# Minibinder variants against a PilZ domain-containing protein

A site made mostly of loops poses an awkward chemical problem: nonpolar side chains lie among charges and backbone groups that are costly to strip of water. An 86-residue minibinder faced such a site on a PilZ domain-containing protein.

Target sequence: MKINHRKEPFRYTFKEPVSFNLFIVSINGVPAPAKPVQALMYDISRSGCGLKMPLALRVDSNQIRVSLNLVLYEEPLQLEGTLRWGREEADNHYYGVQLDIPEHERDRLPRELRLLAGQSKIIVK

Starting binder: MSEKEEIKAAVKKIKKTMKKNGIDPKEYEKDFEALINGKASKKSKKRILKLLKKIDKSGQSIFDDLPGMIGVNFIKKVSEEDEKNQ

Structure prediction before any mutation:
């Protein structure tokens, strides 16, 4: 008898956007100073997330590395990634991030997202 | 502080770091002046960007001690290419 493994949702959408600190790690290989930018995360998966922040960045022509410091469940989580696309909205800008989750951390994000879903903080689709 | 003053502060920091690395700031004075005045060409911006990579080999930003977003905005400005209507 084979055990069925449930697949996690491809993308988790938060009922309330998660507020967090974003740091620009580098722009085109030039290290940026460690100055936080207040951002809101709207959705996340193992490979990426959607966020808004007031900082305007030309993502289509630049390689922009970022670090995201947030708390999903109880403990601080640091995620790293690259901005892949962006679009302007009024005073804020929406960005898609490609996440680089290291192998030793690959199970933590799904585990914490399941805990949030158990707390009804995730929109189930 | 105005955008021009912020660029000047970043340039001042770059010049100090250049001297520590044995690079004469006069070699880039026209590039810095053009950048401060909002008139830097694509070539000048690329020269400054290349300079930053040359003098910032530690992986730590030379702009860490500047307030606010001055450092990020400077790197952003020299990383911008001219609009396609060039």
């Amino acid at each position: 008898m084979k055990i069925n493994h449930r697949k996690e949702p491809f993308r988790y959408t938060f009922k309330e956007p998660v507020s967090f600190n974003l740091f620009i790690v580098s722009i085109n290989g030039v290290p940026a100073p460690a100055k936080p930018v207040q951002a809101l995360m709207y959705d996340i998966s193992r490979s990426g997330c959607g966020l808004k922040m007031p900082l305007a960045l030309r993502v289509d022509s630049n390689q922009i590395r970022v670090s995201l410091n947030l708390v999903l469940y109880e403990e601080p989580l640091q995620l790293e990634g690259t901005l892949r696309w962006g679009r302007e909205e009024a005073d804020n800008h929406y960005y898609g991030v490609q996440l680089d989750i290291p192998e030793h951390e690959r199970d933590r994000l799904p585990r914490e997202l399941r805990l949030l879903a158990g707390q009804s903080k995730i929109i189930v689709k | 502080m105005s955008e021009k003053e912020e660029i000047k502060a970043a340039v001042k920091k770059i010049k100090k770091t250049m001297k520590k690395n044995g690079i004469d700031p006069k070699e880039y004075e026209k590039d810095f002046e053009a950048l401060i005045n909002g008139k830097a060409s694509k070539k000048s911006k690329k020269r400054i960007l290349k300079l930053l990579k040359k003098i910032d080999k530690s992986g730590q930003s030379i702009f860490d001690d500047l307030p606010g977003m001055i450092g990020v905005n400077f790197i952003k400005k020299v990383s911008e290419e001219d609009e396609k209507n060039q």

All structures and outcomes were computed, not measured, and real binding may differ. Each candidate was made from and compared with the baseline, the best design up to that point. Residues belong to the binder unless assigned to the target.

## 1. E80→K

For this binder, E80→K was predicted to hinder binding severely. Loop residue E80 had no stable contact with the target, so no lost interaction explained why the variant could not be placed confidently.

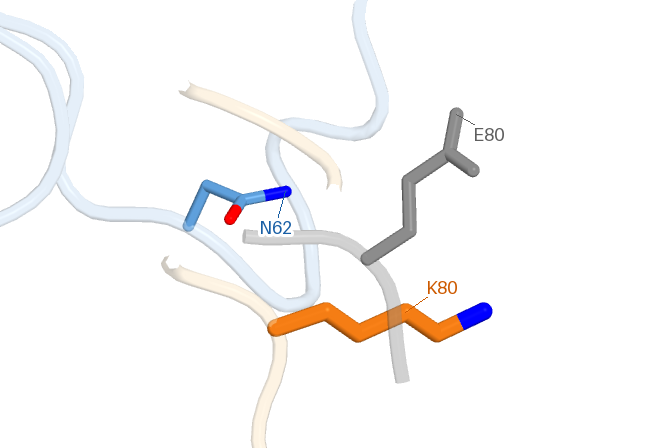
E80→K near target N62, with the old side chain gray, the new one orange and target residues blue. Here and below, any dashes link polar atoms that lie close in one sampled model; the text follows the consensus of the predictions, so the two can differ.

## 2. E83→Y

With E83→Y, the modelled binder bound far more loosely. Loop residue E83 had only grazed target R58, yet tyrosine left no reliable binding mode. A longer-range charge attraction may have been lost.

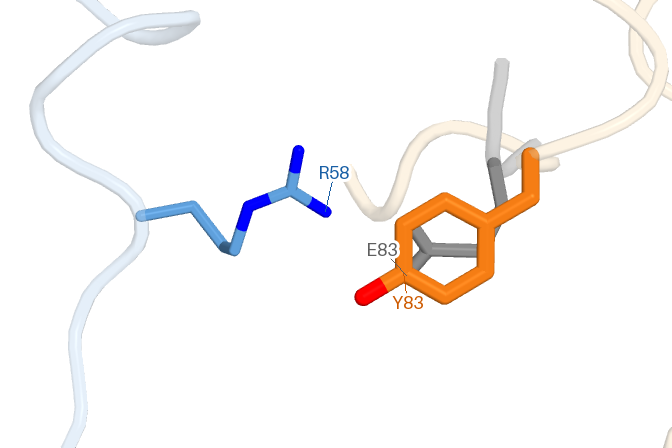
E83→Y overlaid on the baseline pose, with target R58.

## 3. S79→E

According to the prediction, S79→E made the binder much worse at holding the target. Loop residue S79 had hydrogen-bonded to target N28. Placement became uncertain, perhaps because the longer, charged glutamate could not reproduce that bond.

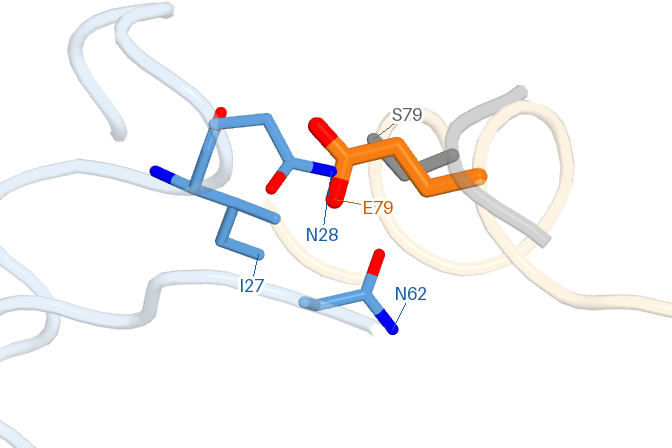
S79→E overlaid on the baseline pose, with target I27, N28 and N62.

## 4. N73→D/K76→E/S79→Y

N73→D/K76→E/S79→Y greatly weakened predicted affinity. In helix 4, N73 had brushed target L55, while K76 had met target L57 and hydrogen-bonded to the backbone of target A56. S79 had bonded to target N28. No dependable complex emerged, and no single mutation could be blamed.

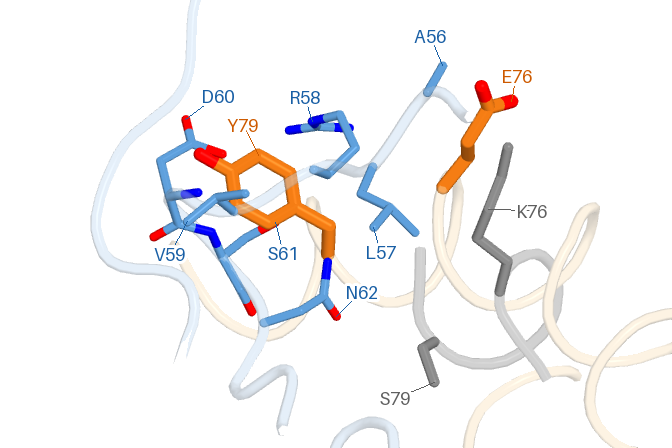
K76→E/S79→Y overlaid on the baseline pose, with target A56 through N62.

## 5. D56→L

When D56→L was made, computed binding fell sharply. Loop residue D56 had rested against target P31, whereas leucine gave no convincing arrangement. Its bulkier side chain may have fitted poorly there.

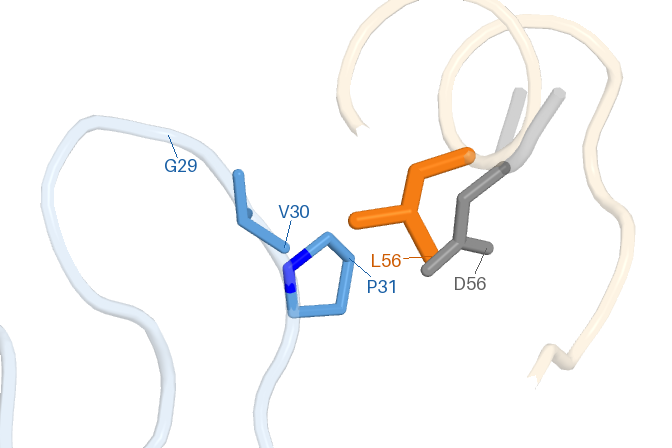
D56→L overlaid on the baseline pose, with target G29, V30 and P31.

## 6. L52→F/I75→Y/K76→R

The binder bearing L52→F/I75→Y/K76→R was predicted to engage the target far less tightly than the baseline. L52 in helix 3 had contacted target V30, I75 in helix 4 had covered target I27, V30 and A32, and K76 had met target A56 and L57. The pose became doubtful, possibly through crowding, since every replacement was larger.

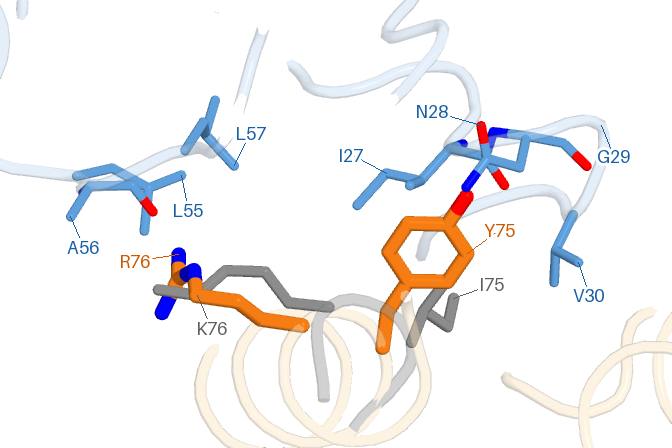
I75→Y/K76→R overlaid on the baseline pose, with target I27 through V30 and L55 through L57.

## 7. I75→L

For this binder, I75→L was predicted to help binding, and it entered the baseline. Both isomers lay against target I27, V30 and A32, so the contacts did not explain the gain. Leucine's different branching or greater helix preference may have contributed.

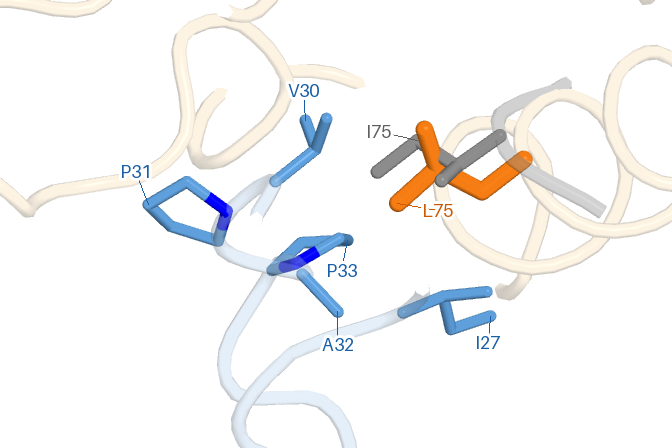
I75→L with target I27 and V30 through P33.

## 8. E80→K

With E80→K on the L75 baseline, the modelled binder bound far more loosely. E80 had lacked a steady partner, whereas K80 approached target R58, suggesting repulsion between positive charges. Packing was also lost between binder S61 and target P31, and between F63 and target P33.

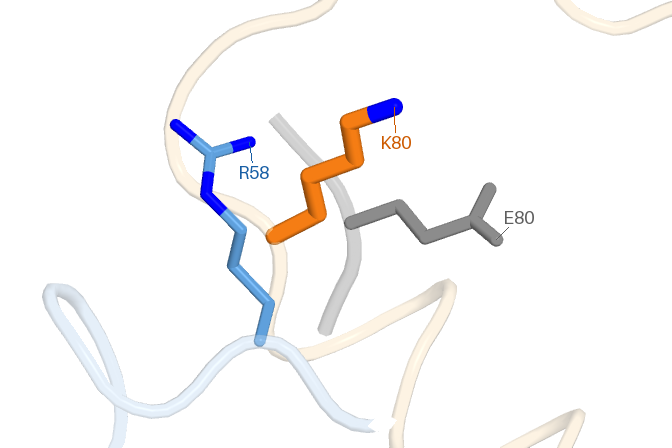
E80→K with target R58.

## 9. L49→M/D56→A/K76→M

According to the prediction, L49→M/D56→A/K76→M made the binder better at holding the target, and all three were carried forward. In helix 3, M49 settled against target V30, which L49 had only skimmed. Binder A56 kept the contact with target P31. M76 gave up lysine's hydrogen bond but reached target I27 and R58 as well as L57. Broader nonpolar packing plausibly helped, although this candidate did not separate the contributions.

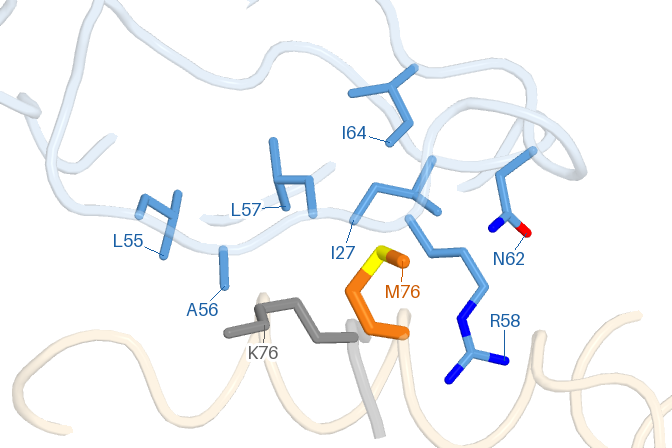
K76→M with target I27, L55 through R58, N62 and I64.

## 10. L52→S/F63→W/E80→Q

L52→S/F63→W/E80→Q greatly weakened expected affinity. In the baseline, L52 met target V30, loop residue F63 grazed target P33, and E80 now leaned on target R58. The variant could not be positioned reliably. Losing leucine's nonpolar cover was one possible cause among several.

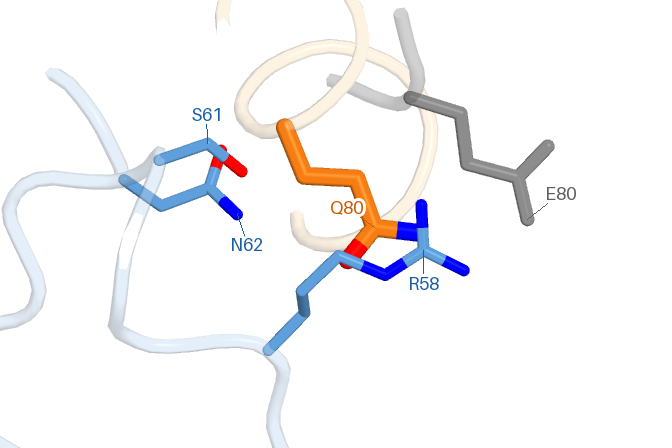
E80→Q overlaid on the baseline pose, with target R58, S61 and N62.

## 11. F63→L

When F63→L was made, computed binding went down. Both residues made only glancing contact with target P33, leaving the decline unexplained. The ring may have supported the binder's own loop.

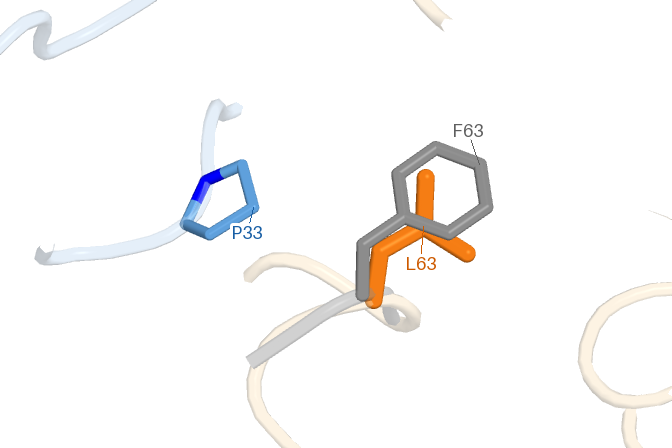
F63→L with target P33.

## 12. E29→L/K53→E/D64→V

The binder bearing E29→L/K53→E/D64→V was predicted to engage the target much less tightly than the baseline. E29 in helix 2 had no persistent target contact, K53 in helix 3 had flanked target V30, and loop residue D64 had hydrogen-bonded to target A34 and K35. No trustworthy pose remained. Valine could not replace aspartate's side-chain bond to the target A34 backbone, but its effect was not isolated.

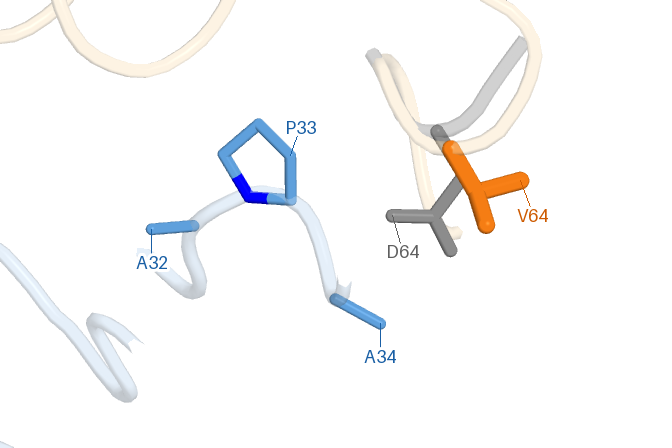
D64→V with target A32, P33 and A34.

## 13. G68→W

For this binder, G68→W was predicted to hinder binding severely. Loop residue G68 had lightly touched target K35, and tryptophan left the binding mode unresolved. The loop may have needed glycine's small size or backbone freedom.

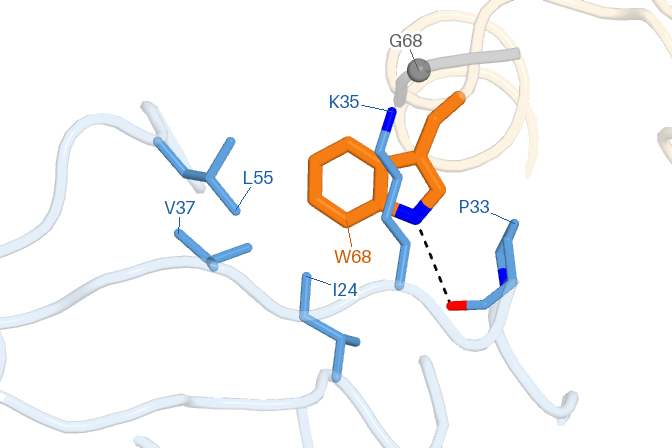
G68→W with target I24, P33, K35, V37 and L55.

## 14. M76→K

With M76→K, the modelled binder bound far more loosely. Lysine regained its bond to the target A56 backbone and still met target L57, but released target I27 and R58. K53 also lost target V30, and binder S61 lost its bond and packing with target P31. This reversion isolated methionine's value in this baseline, suggesting that its packing outweighed lysine's hydrogen bond.

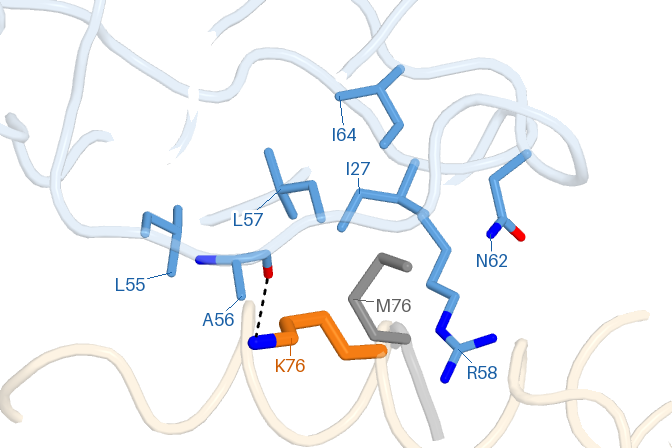
M76→K with target I27, L55 through R58, N62 and I64.

## 15. E80→K

When E80→K was made on this baseline, computed binding went up, and the mutation was retained. E80 had rested on target R58. K80 instead lay against target S61 and hydrogen-bonded through its backbone to target R58 and N62. The backbones of S79 and E81 gained bonds to target R58 and S61, respectively, and D82 settled against target R58.

The same mutation had twice fared far worse than its baseline. The intervening L49→M/D56→A/K76→M may have positioned the binder's tail so that lysine now favored backbone pairing with the target loop.

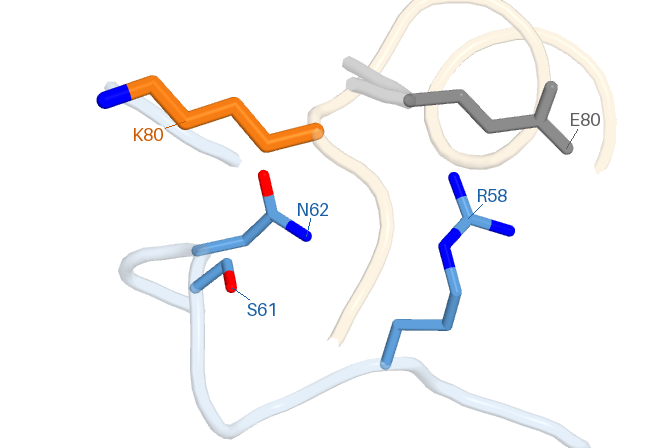
E80→K with target R58, S61 and N62.

## 16. Q60→F

The binder bearing Q60→F was predicted to engage the target less tightly than the baseline. Loop residue Q60 had brushed target P31, while phenylalanine found no lasting partner. K53 gained contact with target N28, but binder S61 lost its bond to target P31 and its packing against target A32 and P33, suggesting a displaced loop.

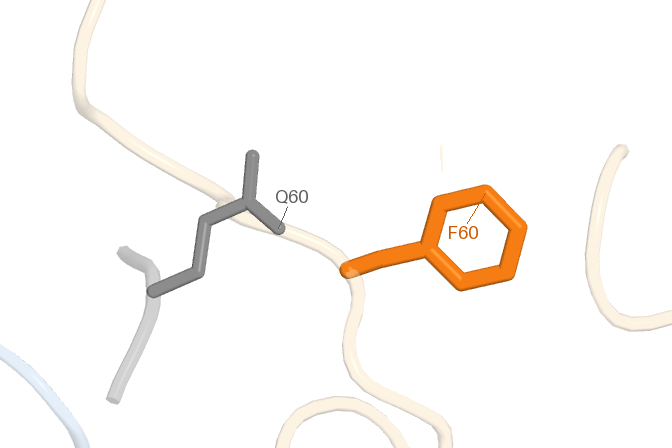
Q60→F, with the baseline binder overlaid on the new pose.

## 17. L75→M

L75→M greatly weakened predicted affinity. Methionine kept target I27 and V30 but lost target A32. M76 also released target I64, and bonds from binder S61 and S79 to target P31 and R58, respectively, disappeared. Since leucine also outperformed isoleucine, shape appeared to matter beyond hydrophobicity alone.

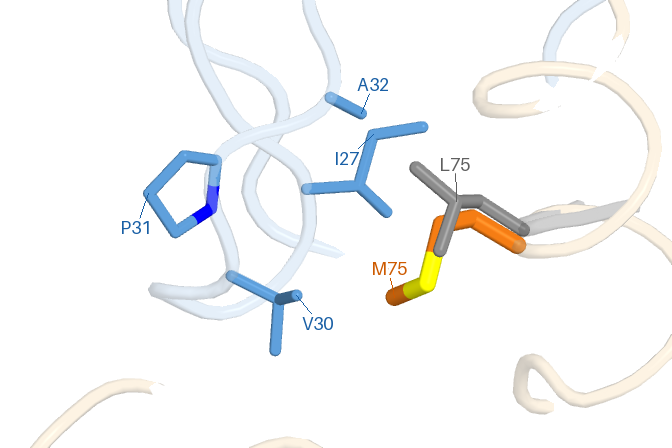
L75→M with target I27, V30, P31 and A32.

## The resulting design and the site's preferences

Candidate 15, carrying L49→M/D56→A/I75→L/K76→M/E80→K, was the best overall. It had a confidently modelled interface and was predicted to bind far better than the start.

Final binder: MSEKEEIKAAVKKIKKTMKKNGIDPKEYEKDFEALINGKASKKSKKRIMKLLKKIAKSGQSIFDDLPGMIGVNFLMKVSKEDEKNQ

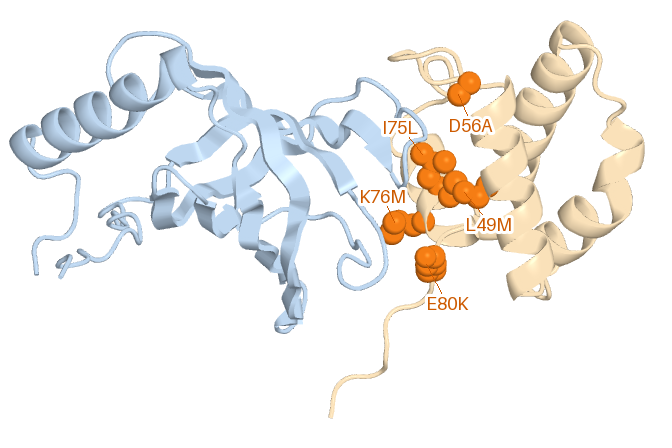
The final complex, with the target pale blue, the binder pale orange and side chains differing from the start as orange spheres.

The predictions favored closely fitted nonpolar side chains, most clearly leucine at 75 against target I27, V30 and A32, and methionine at 76 against target I27, L57, R58 and I64. M49, L52 and K53 surrounded target V30, a small residue at 56 met target P31, and M69 and V72 covered target L55 and its surroundings.

Around this core, they favored hydrogen bonds involving backbone: serine at 61 and aspartate at 64, with the L66 backbone, along target P31 through K35, and serine at 79 leading the tail onto target R58, S61 and N62. Lysine at 80 was favored only once the other retained mutations were present.

They disfavored larger residues at 56, 68 and 79, new aromatic rings at 60 and 83, removal of the ring at 63, methionine at 75 and lysine at 76.